A phenylalanine, set in a loop just beyond two consecutive prolines, was the most distinctive residue of this site on a bacterial Rieske domain-containing protein. The binder facing it was a helical minibinder of 80 residues.

Target sequence: MKDSDQYIAVLDTSDIEMGHSVSVNLDGKNVLICNTEEGFFAVEDMCTHALIPLCGGLIQGTLISCPLHGAVFDLKTGEVMSPPAFEDLKTFKLKIEGTSIKVLKPET

Starting binder sequence: SGSKRAVVTEVMREMVEKKQKKFEKLAPEMAAEKKEKQRQYVEEMGKKMSPDFVDEMARLKLAGKRKEAEKGIAKWVAQQ

Modelled complex:
């Protein structure tokens, strides 16, 4: 593992209630940080069916429903679970250090 | 035309059913609630496809290029 990989602090764990999500901007990309019973996950904050944010979508287990038409995605893998979406979400590597939520900056 | 549409709609139904199986494993109650909506969605989208799109996807499926047909359907759905 490269020590030069950069995790960027984006939020504190107190900033997101369990079962909720917050959108952050990471180098011009909107990234949704989700607090679930199985931990925190980071995915692109854009429903692949409609070009709208996923932020505010219902979270159950590791699944999120798009707030517009109810397409379901697995936050753990990005995998689309139901129509009207048929394309997976991009996922981001995330770690917690103390109470700091850090997301791995994508390699250029 | 009619039989080509049935072929393409069947490809789409199978795509949805594969995902439904994973969905049921992860969240059986939520998956059960959405199952009838998913069935209706496939029927509606099968009717909504233009004849030219149906012909193209059917040609791919019947030529043994099922994955290309699936990708085409997925891209088309994303635009609806």
């Amino acid at each position: 593992m490269k020590d030069s990989d950069q995790y960027i602090a984006v939020l504190d764990t107190s900033d997101i209630e369990m079962g909720h999500s917050v959108s952050v901007n990471l180098d011009g990309k909107n990234v949704l940080i989700c607090n679930t019973e199985e931990g925190f996950f980071a995915v692109e904050d854009m429903c692949t069916h409609a070009l709208i944010p996923l932020c505010g979508g219902l979270i159950q287990g590791t699944l999120i429903s798009c707030p517009l038409h109810g397409a379901v995605f697995d936050l753990k893998t990005g995998e689309v679970m139901s129509p009207p979406a048929f394309e997976d979400l991009k996922t981001f590597k995330l770690k917690i250090e103390g109470t700091s939520i850090k997301v791995l900056k994508p390699e250029t | 035309s009619g039989s080509k549409r049935a072929v393409v709609t069947e490809v789409m139904r199978e795509m949805v059913e594969k995902k439904q199986k994973k969905f049921e494993k992860l969240a059986p109650e939520m998956a059960a609630e959405k199952k009838e909506k998913q069935r209706q969605y496939v029927e509606e989208m099968g009717k909504k496809m233009s004849p030219d799109f149906v012909d193209e996807m059917a040609r791919l499926k019947l030529a043994g290029k099922r994955k290309e047909a699936e990708k085409g359907i997925a891209k088309w759905v994303a635009q609806q």

All structures and outcomes here came from prediction, not measurement. Every replacement was made in the binder and compared with the baseline, the best design up to that point.

## Design 1: positions 22 and 30

The first design combined lysine 22 to asparagine with methionine 30 to serine. Lys22 had formed a salt bridge with target Glu79, and Met30 had rested against target Gln60 and Val72. Taken together, the replacements appeared to disfavor predicted binding. No reliable pose emerged, perhaps because both a charge pair and nonpolar surface were removed.

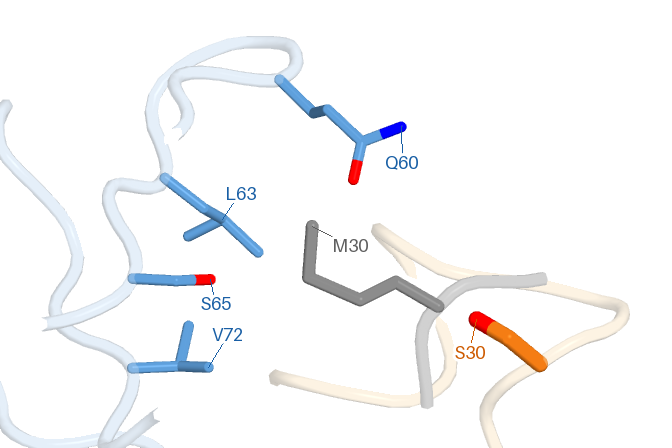
Methionine 30 (gray) to serine (orange), overlaid on the baseline pose, with target Gln60, Leu63 and Val72 (blue). Here and below, any dashes link polar atoms that lie close in one sampled model; the description keeps to bonds found in a majority of the models.

## Design 2: position 23

Phenylalanine 23 to isoleucine replaced a ring lying against target Leu63, Val72, Met81 and Ser82. The variant was predicted to bind about as well and was not adopted. Ile23 kept all these partners except Ser82, suggesting that a sizable aliphatic group could cover this largely nonpolar patch.

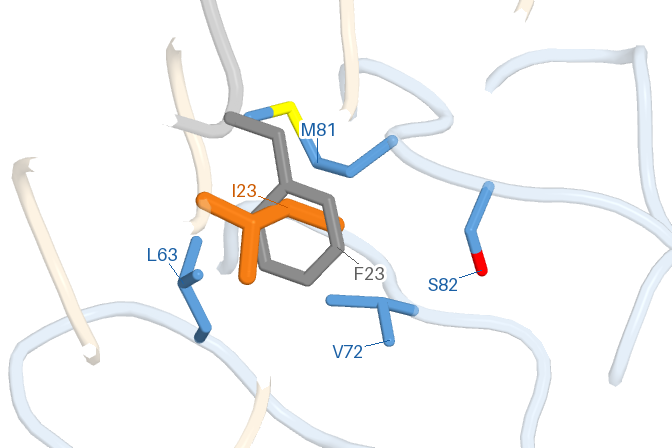
Phenylalanine 23 to isoleucine, with target Leu63, Val72, Met81 and Ser82.

## Design 3: positions 26 and 41

Leucine 26 to valine accompanied tyrosine 41 to lysine. Leu26 had touched target Leu63 and Asp74, and Tyr41 target Pro83 and Pro84. The prediction classed the pair as affinity-reducing, and the new contacts were uncertain. Valine's shorter reach or the exchange of a ring for a charge beside the prolines could have been responsible.

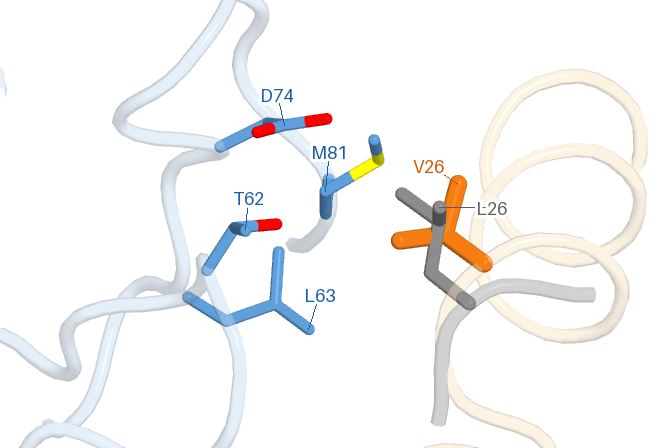
Leucine 26 to valine, with target Leu63 and Asp74.

## Design 4: positions 15 and 34

Methionine 15 to alanine was paired with lysine 34 to asparagine. Met15 had contacted target Phe86, while Lys34 had lain against target Val72 and hydrogen-bonded to the target's Gly70 backbone. Affinity was estimated to be lower than the baseline's. The binder could not be placed reliably, but either shortened side chain may have fallen short of its partners.

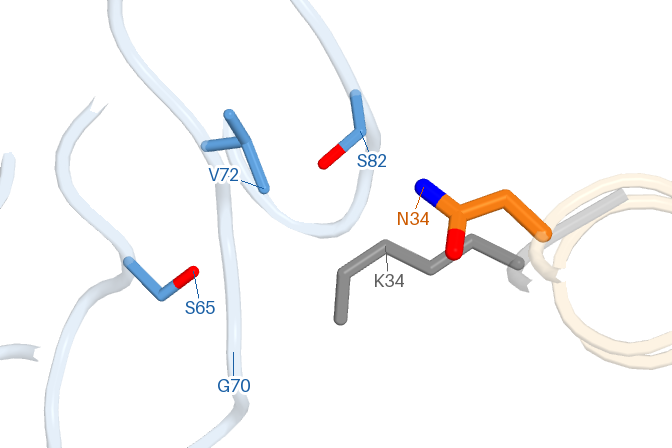
Lysine 34 to asparagine, overlaid on the baseline pose, with target Gly70 and Val72.

## Design 5: positions 30 and 38

Methionine 30 to valine altered the contact with target Gln60 and Val72, and glutamine 38 to leucine the contact with target Pro83. With both in the binder, affinity was expected to fall. No dependable geometry resulted; lost reach at position 30 and lost polarity at position 38 were both plausible causes.

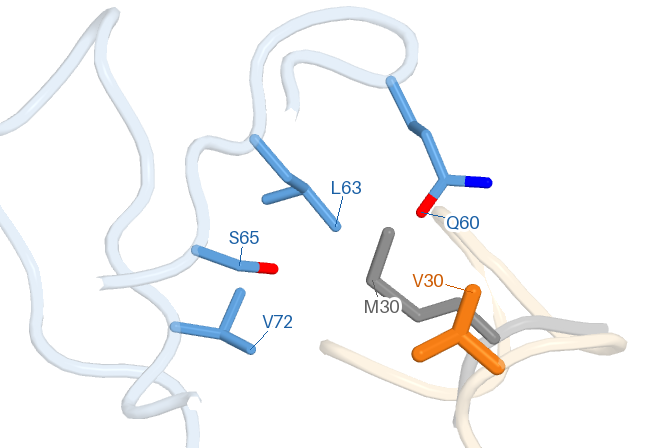
Methionine 30 to valine, with target Gln60 and Val72.

## Design 6: positions 30 and 74

Methionine 30 to threonine, again beside target Gln60 and Val72, came with alanine 74 to tyrosine, where a methyl group had touched target Phe86. Jointly they appeared to disfavor modelled binding, leaving the pose unresolved. Threonine may have been too short, or tyrosine too bulky.

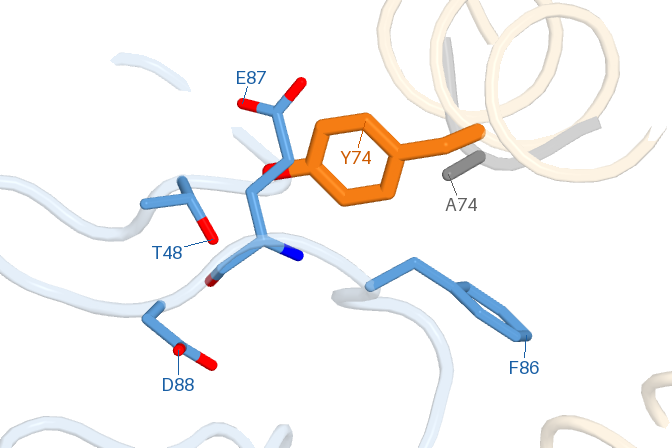
Alanine 74 to tyrosine, overlaid on the baseline pose, with target Phe86 and Glu87.

## Design 7: position 15

Methionine 15 to arginine changed a single neighbor of target Phe86. This variant was predicted to bind worse, and the starting design remained the baseline. Its contacts could not be assigned, but a large charged group probably suited the surroundings of the ring less well than methionine.

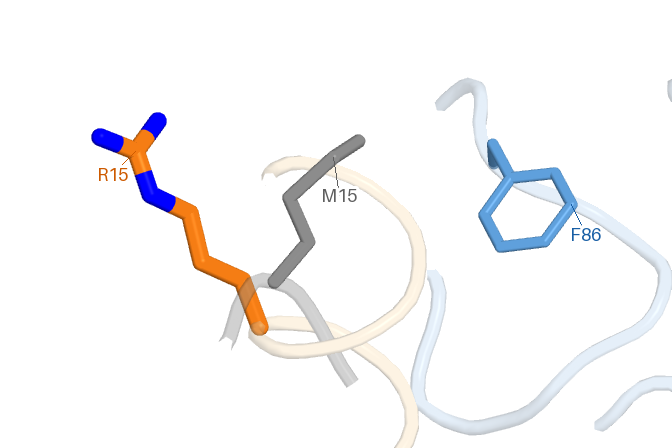
Methionine 15 to arginine, with target Phe86.

## Design 8: position 38

Glutamine 38 to asparagine shortened a side chain touching target Pro83 by one methylene. The replacement was computed to be strongly affinity-enhancing, and this design became the baseline. Asn38 still met Pro83, and binder Lys19 gained contact with target Met81. The shorter amide may have fitted more easily, although these modest changes did not explain so large a gain.

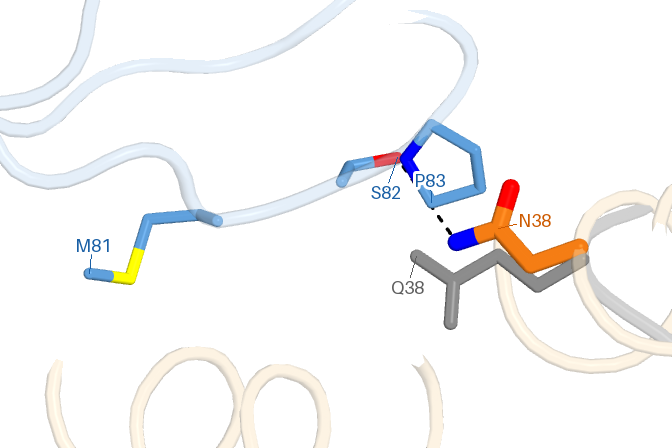
Glutamine 38 to asparagine, with target Met81, Ser82 and Pro83.

## Design 9: positions 23 and 38

Phenylalanine 23 to valine was combined with asparagine 38 to isoleucine. The ring had covered target Leu63, Val72, Met81 and Ser82, and the amide had adjoined target Pro83. Estimated affinity was far below the baseline's, with no trustworthy pose. Valine may have underfilled the patch, or branched, nonpolar isoleucine may have substituted poorly for the amide.

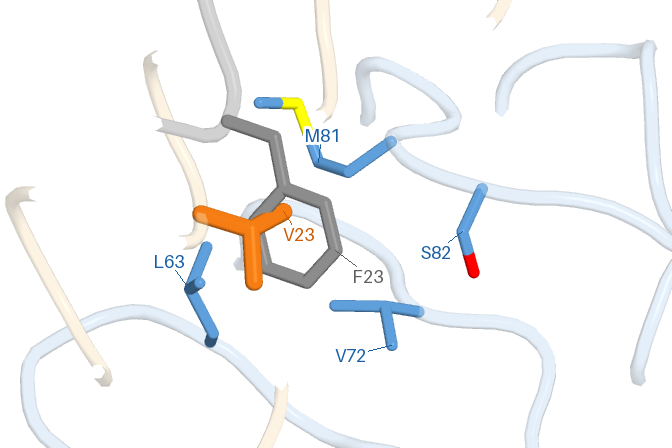
Phenylalanine 23 to valine, with target Leu63, Val72, Met81 and Ser82.

## Design 10: position 78

Alanine 78 to asparagine extended a residue that had only grazed target Thr48 and His49. Affinity was expected to hold steady, and the baseline was retained. Asn78 formed a hydrogen bond with target Glu87, which perhaps only repaid the cost of taking both groups out of water.

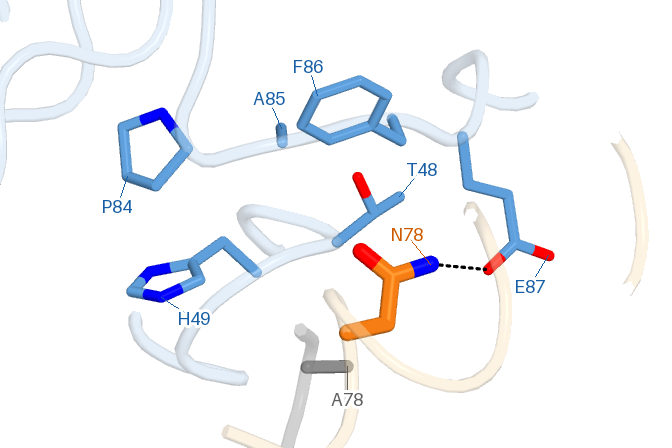
Alanine 78 to asparagine, with target Thr48, His49 and Glu87.

## Design 11: positions 22 and 74

Lysine 22 to glutamate accompanied alanine 74 to tyrosine. Lys22 had paired with target Glu79 and touched target Met81, while Ala74 had met target Phe86. Together the replacements appeared to disfavor predicted binding strongly.

Glu22 lost the salt bridge and merely brushed Met81. Tyr74 lay against target Phe86 and Glu87 and hydrogen-bonded to the Phe86 backbone, while contacts shifted elsewhere. Repulsion between Glu22 and Glu79, or displacement by the tyrosine, may have outweighed the added contacts.

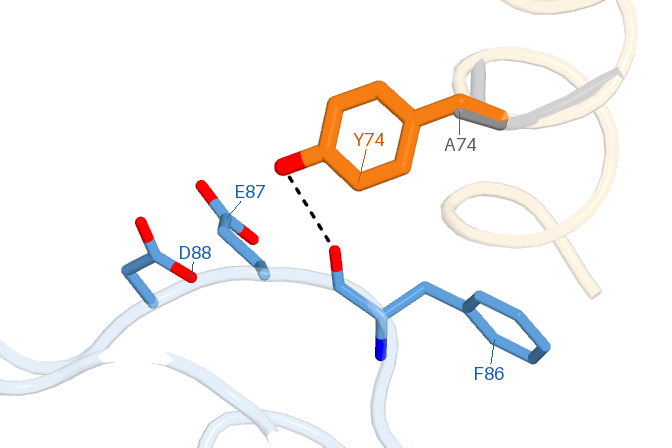
Alanine 74 to tyrosine, with the earlier binder overlaid on the new pose beside target Phe86, Glu87 and Asp88.

## Design 12: positions 77 and 78

Valine 77 to alanine was joined with alanine 78 to asparagine. Val77 had touched target Phe86, and Ala78 had scarcely reached target Thr48 and His49. The variant was predicted to bind better, and both replacements entered the baseline.

Ala77 still met Phe86, while Asn78 hydrogen-bonded to target Glu87 and the backbones of Thr48 and Phe86. Among other shifts, binder Lys19 gained a hydrogen bond to the target's Val80 backbone, and binder Met15 left Phe86. Since Asn78 alone had made little difference, its smaller neighbor may have let it approach the target backbone.

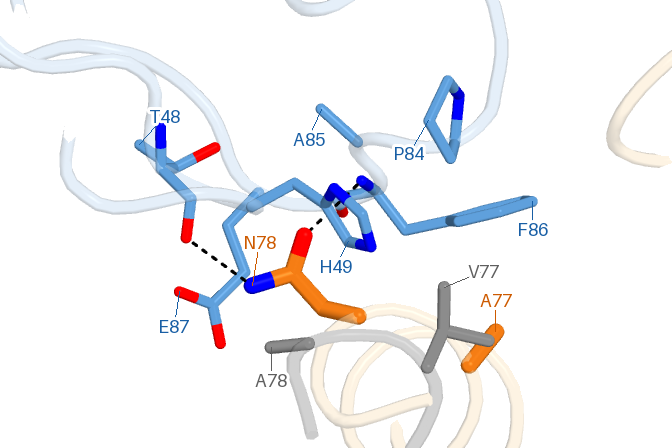
Valine 77 to alanine and alanine 78 to asparagine, with target Thr48, Phe86 and Glu87.

## Design 13: position 77

Alanine 77 to tyrosine put a ring where a methyl group had touched target Phe86. The prediction marked it as strongly affinity-reducing. Tyr77 reached target Pro83, Pro84 and Phe86, but binder Tyr41 lost Phe86, binder Met30 lost target Leu58, and binder Lys19 lost its backbone hydrogen bond. The bulk probably pushed the binder out of its close fit.

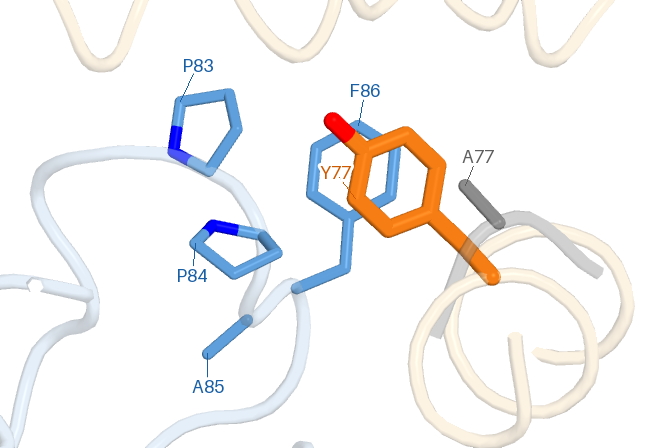
Alanine 77 to tyrosine, with target Pro83, Pro84 and Phe86.

## Design 14: position 12

Methionine 12 to phenylalanine changed another partner of target Phe86. Affinity was estimated to be close to that of the baseline, which stayed in place. Phe12 kept the contact, and binder Glu29 gained a hydrogen bond to target Gln60. Either nonpolar side chain seemed adequate.

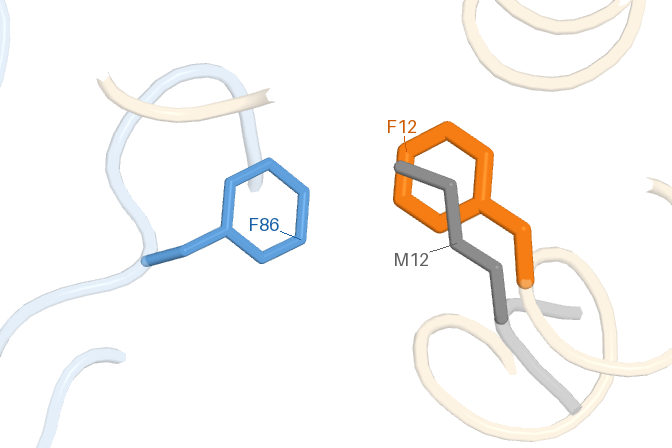
Methionine 12 to phenylalanine, with target Phe86.

## Design 15: positions 16 and 29

Valine 16 to lysine came with glutamate 29 to glycine. Val16 had nestled against target Pro83 and Phe86, whereas Glu29 had only skimmed target Gln60. A binder carrying both was expected to lose affinity. Neither new residue held a consistent target contact. Lost nonpolar packing was a likely cause, though glycine might also have loosened the second helix.

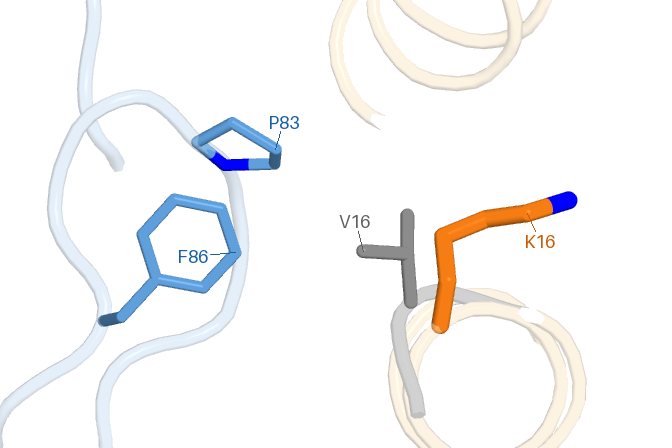
Valine 16 to lysine, with target Pro83 and Phe86.

## Design 16: position 41

Tyrosine 41 to phenylalanine removed the hydroxyl from a ring touching target Pro83, Pro84 and Phe86. Taken on its own, it appeared neutral for predicted binding and was not kept. Phe41 retained the same partners, implying that the ring mattered more than the hydroxyl.

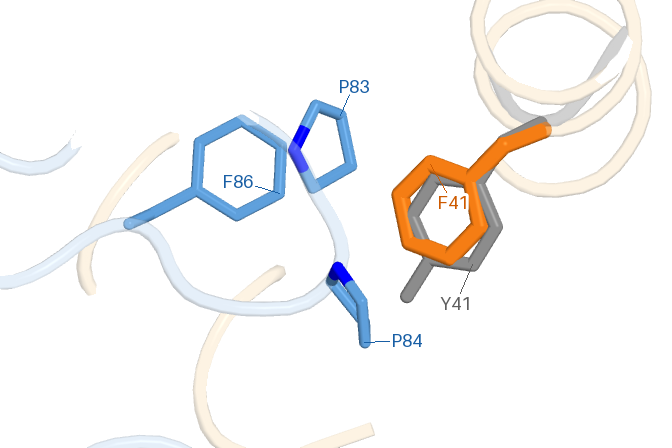
Tyrosine 41 to phenylalanine, with target Pro83, Pro84 and Phe86.

## The resulting interface

Design 12 was the best overall, with predicted binding far better than at the start. It carried glutamine 38 to asparagine, valine 77 to alanine and alanine 78 to asparagine.

Final binder sequence: SGSKRAVVTEVMREMVEKKQKKFEKLAPEMAAEKKEKNRQYVEEMGKKMSPDFVDEMARLKLAGKRKEAEKGIAKWANQQ

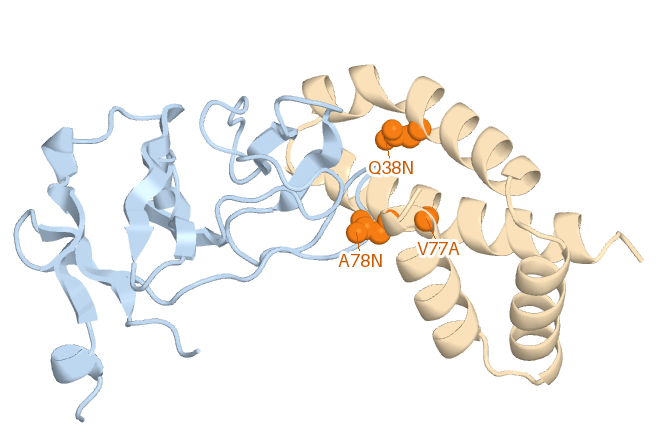
The final complex, with the target pale blue, the binder pale orange and side chains differing from the start as orange spheres.

The predictions favored a nonpolar enclosure for target Pro83, Pro84 and Phe86, built from binder Val16, methionine or phenylalanine at 12, an aromatic ring at 41, and small residues at 74 and 77. Around target Leu63 and Val72, they favored substantial hydrophobic side chains at binder positions 23, 26 and 30.

Polar groups completed the modelled interface. Binder Lys19 and Lys22 paired with target Glu79, binder Lys34 and Asn78 bonded to the target backbone, and the short amide of binder Asn38 hydrogen-bonded to target Ser82 in the final model.

The predictions disfavored arginine at binder position 15 and tyrosine at 77. Less certainly, because the replacements came in pairs, they argued against lysine at 16 or 41, tyrosine at 74, nonpolar residues at 38, valine at 23, shorter side chains at 26, 30 or 34, and loss of the positive charge at 22.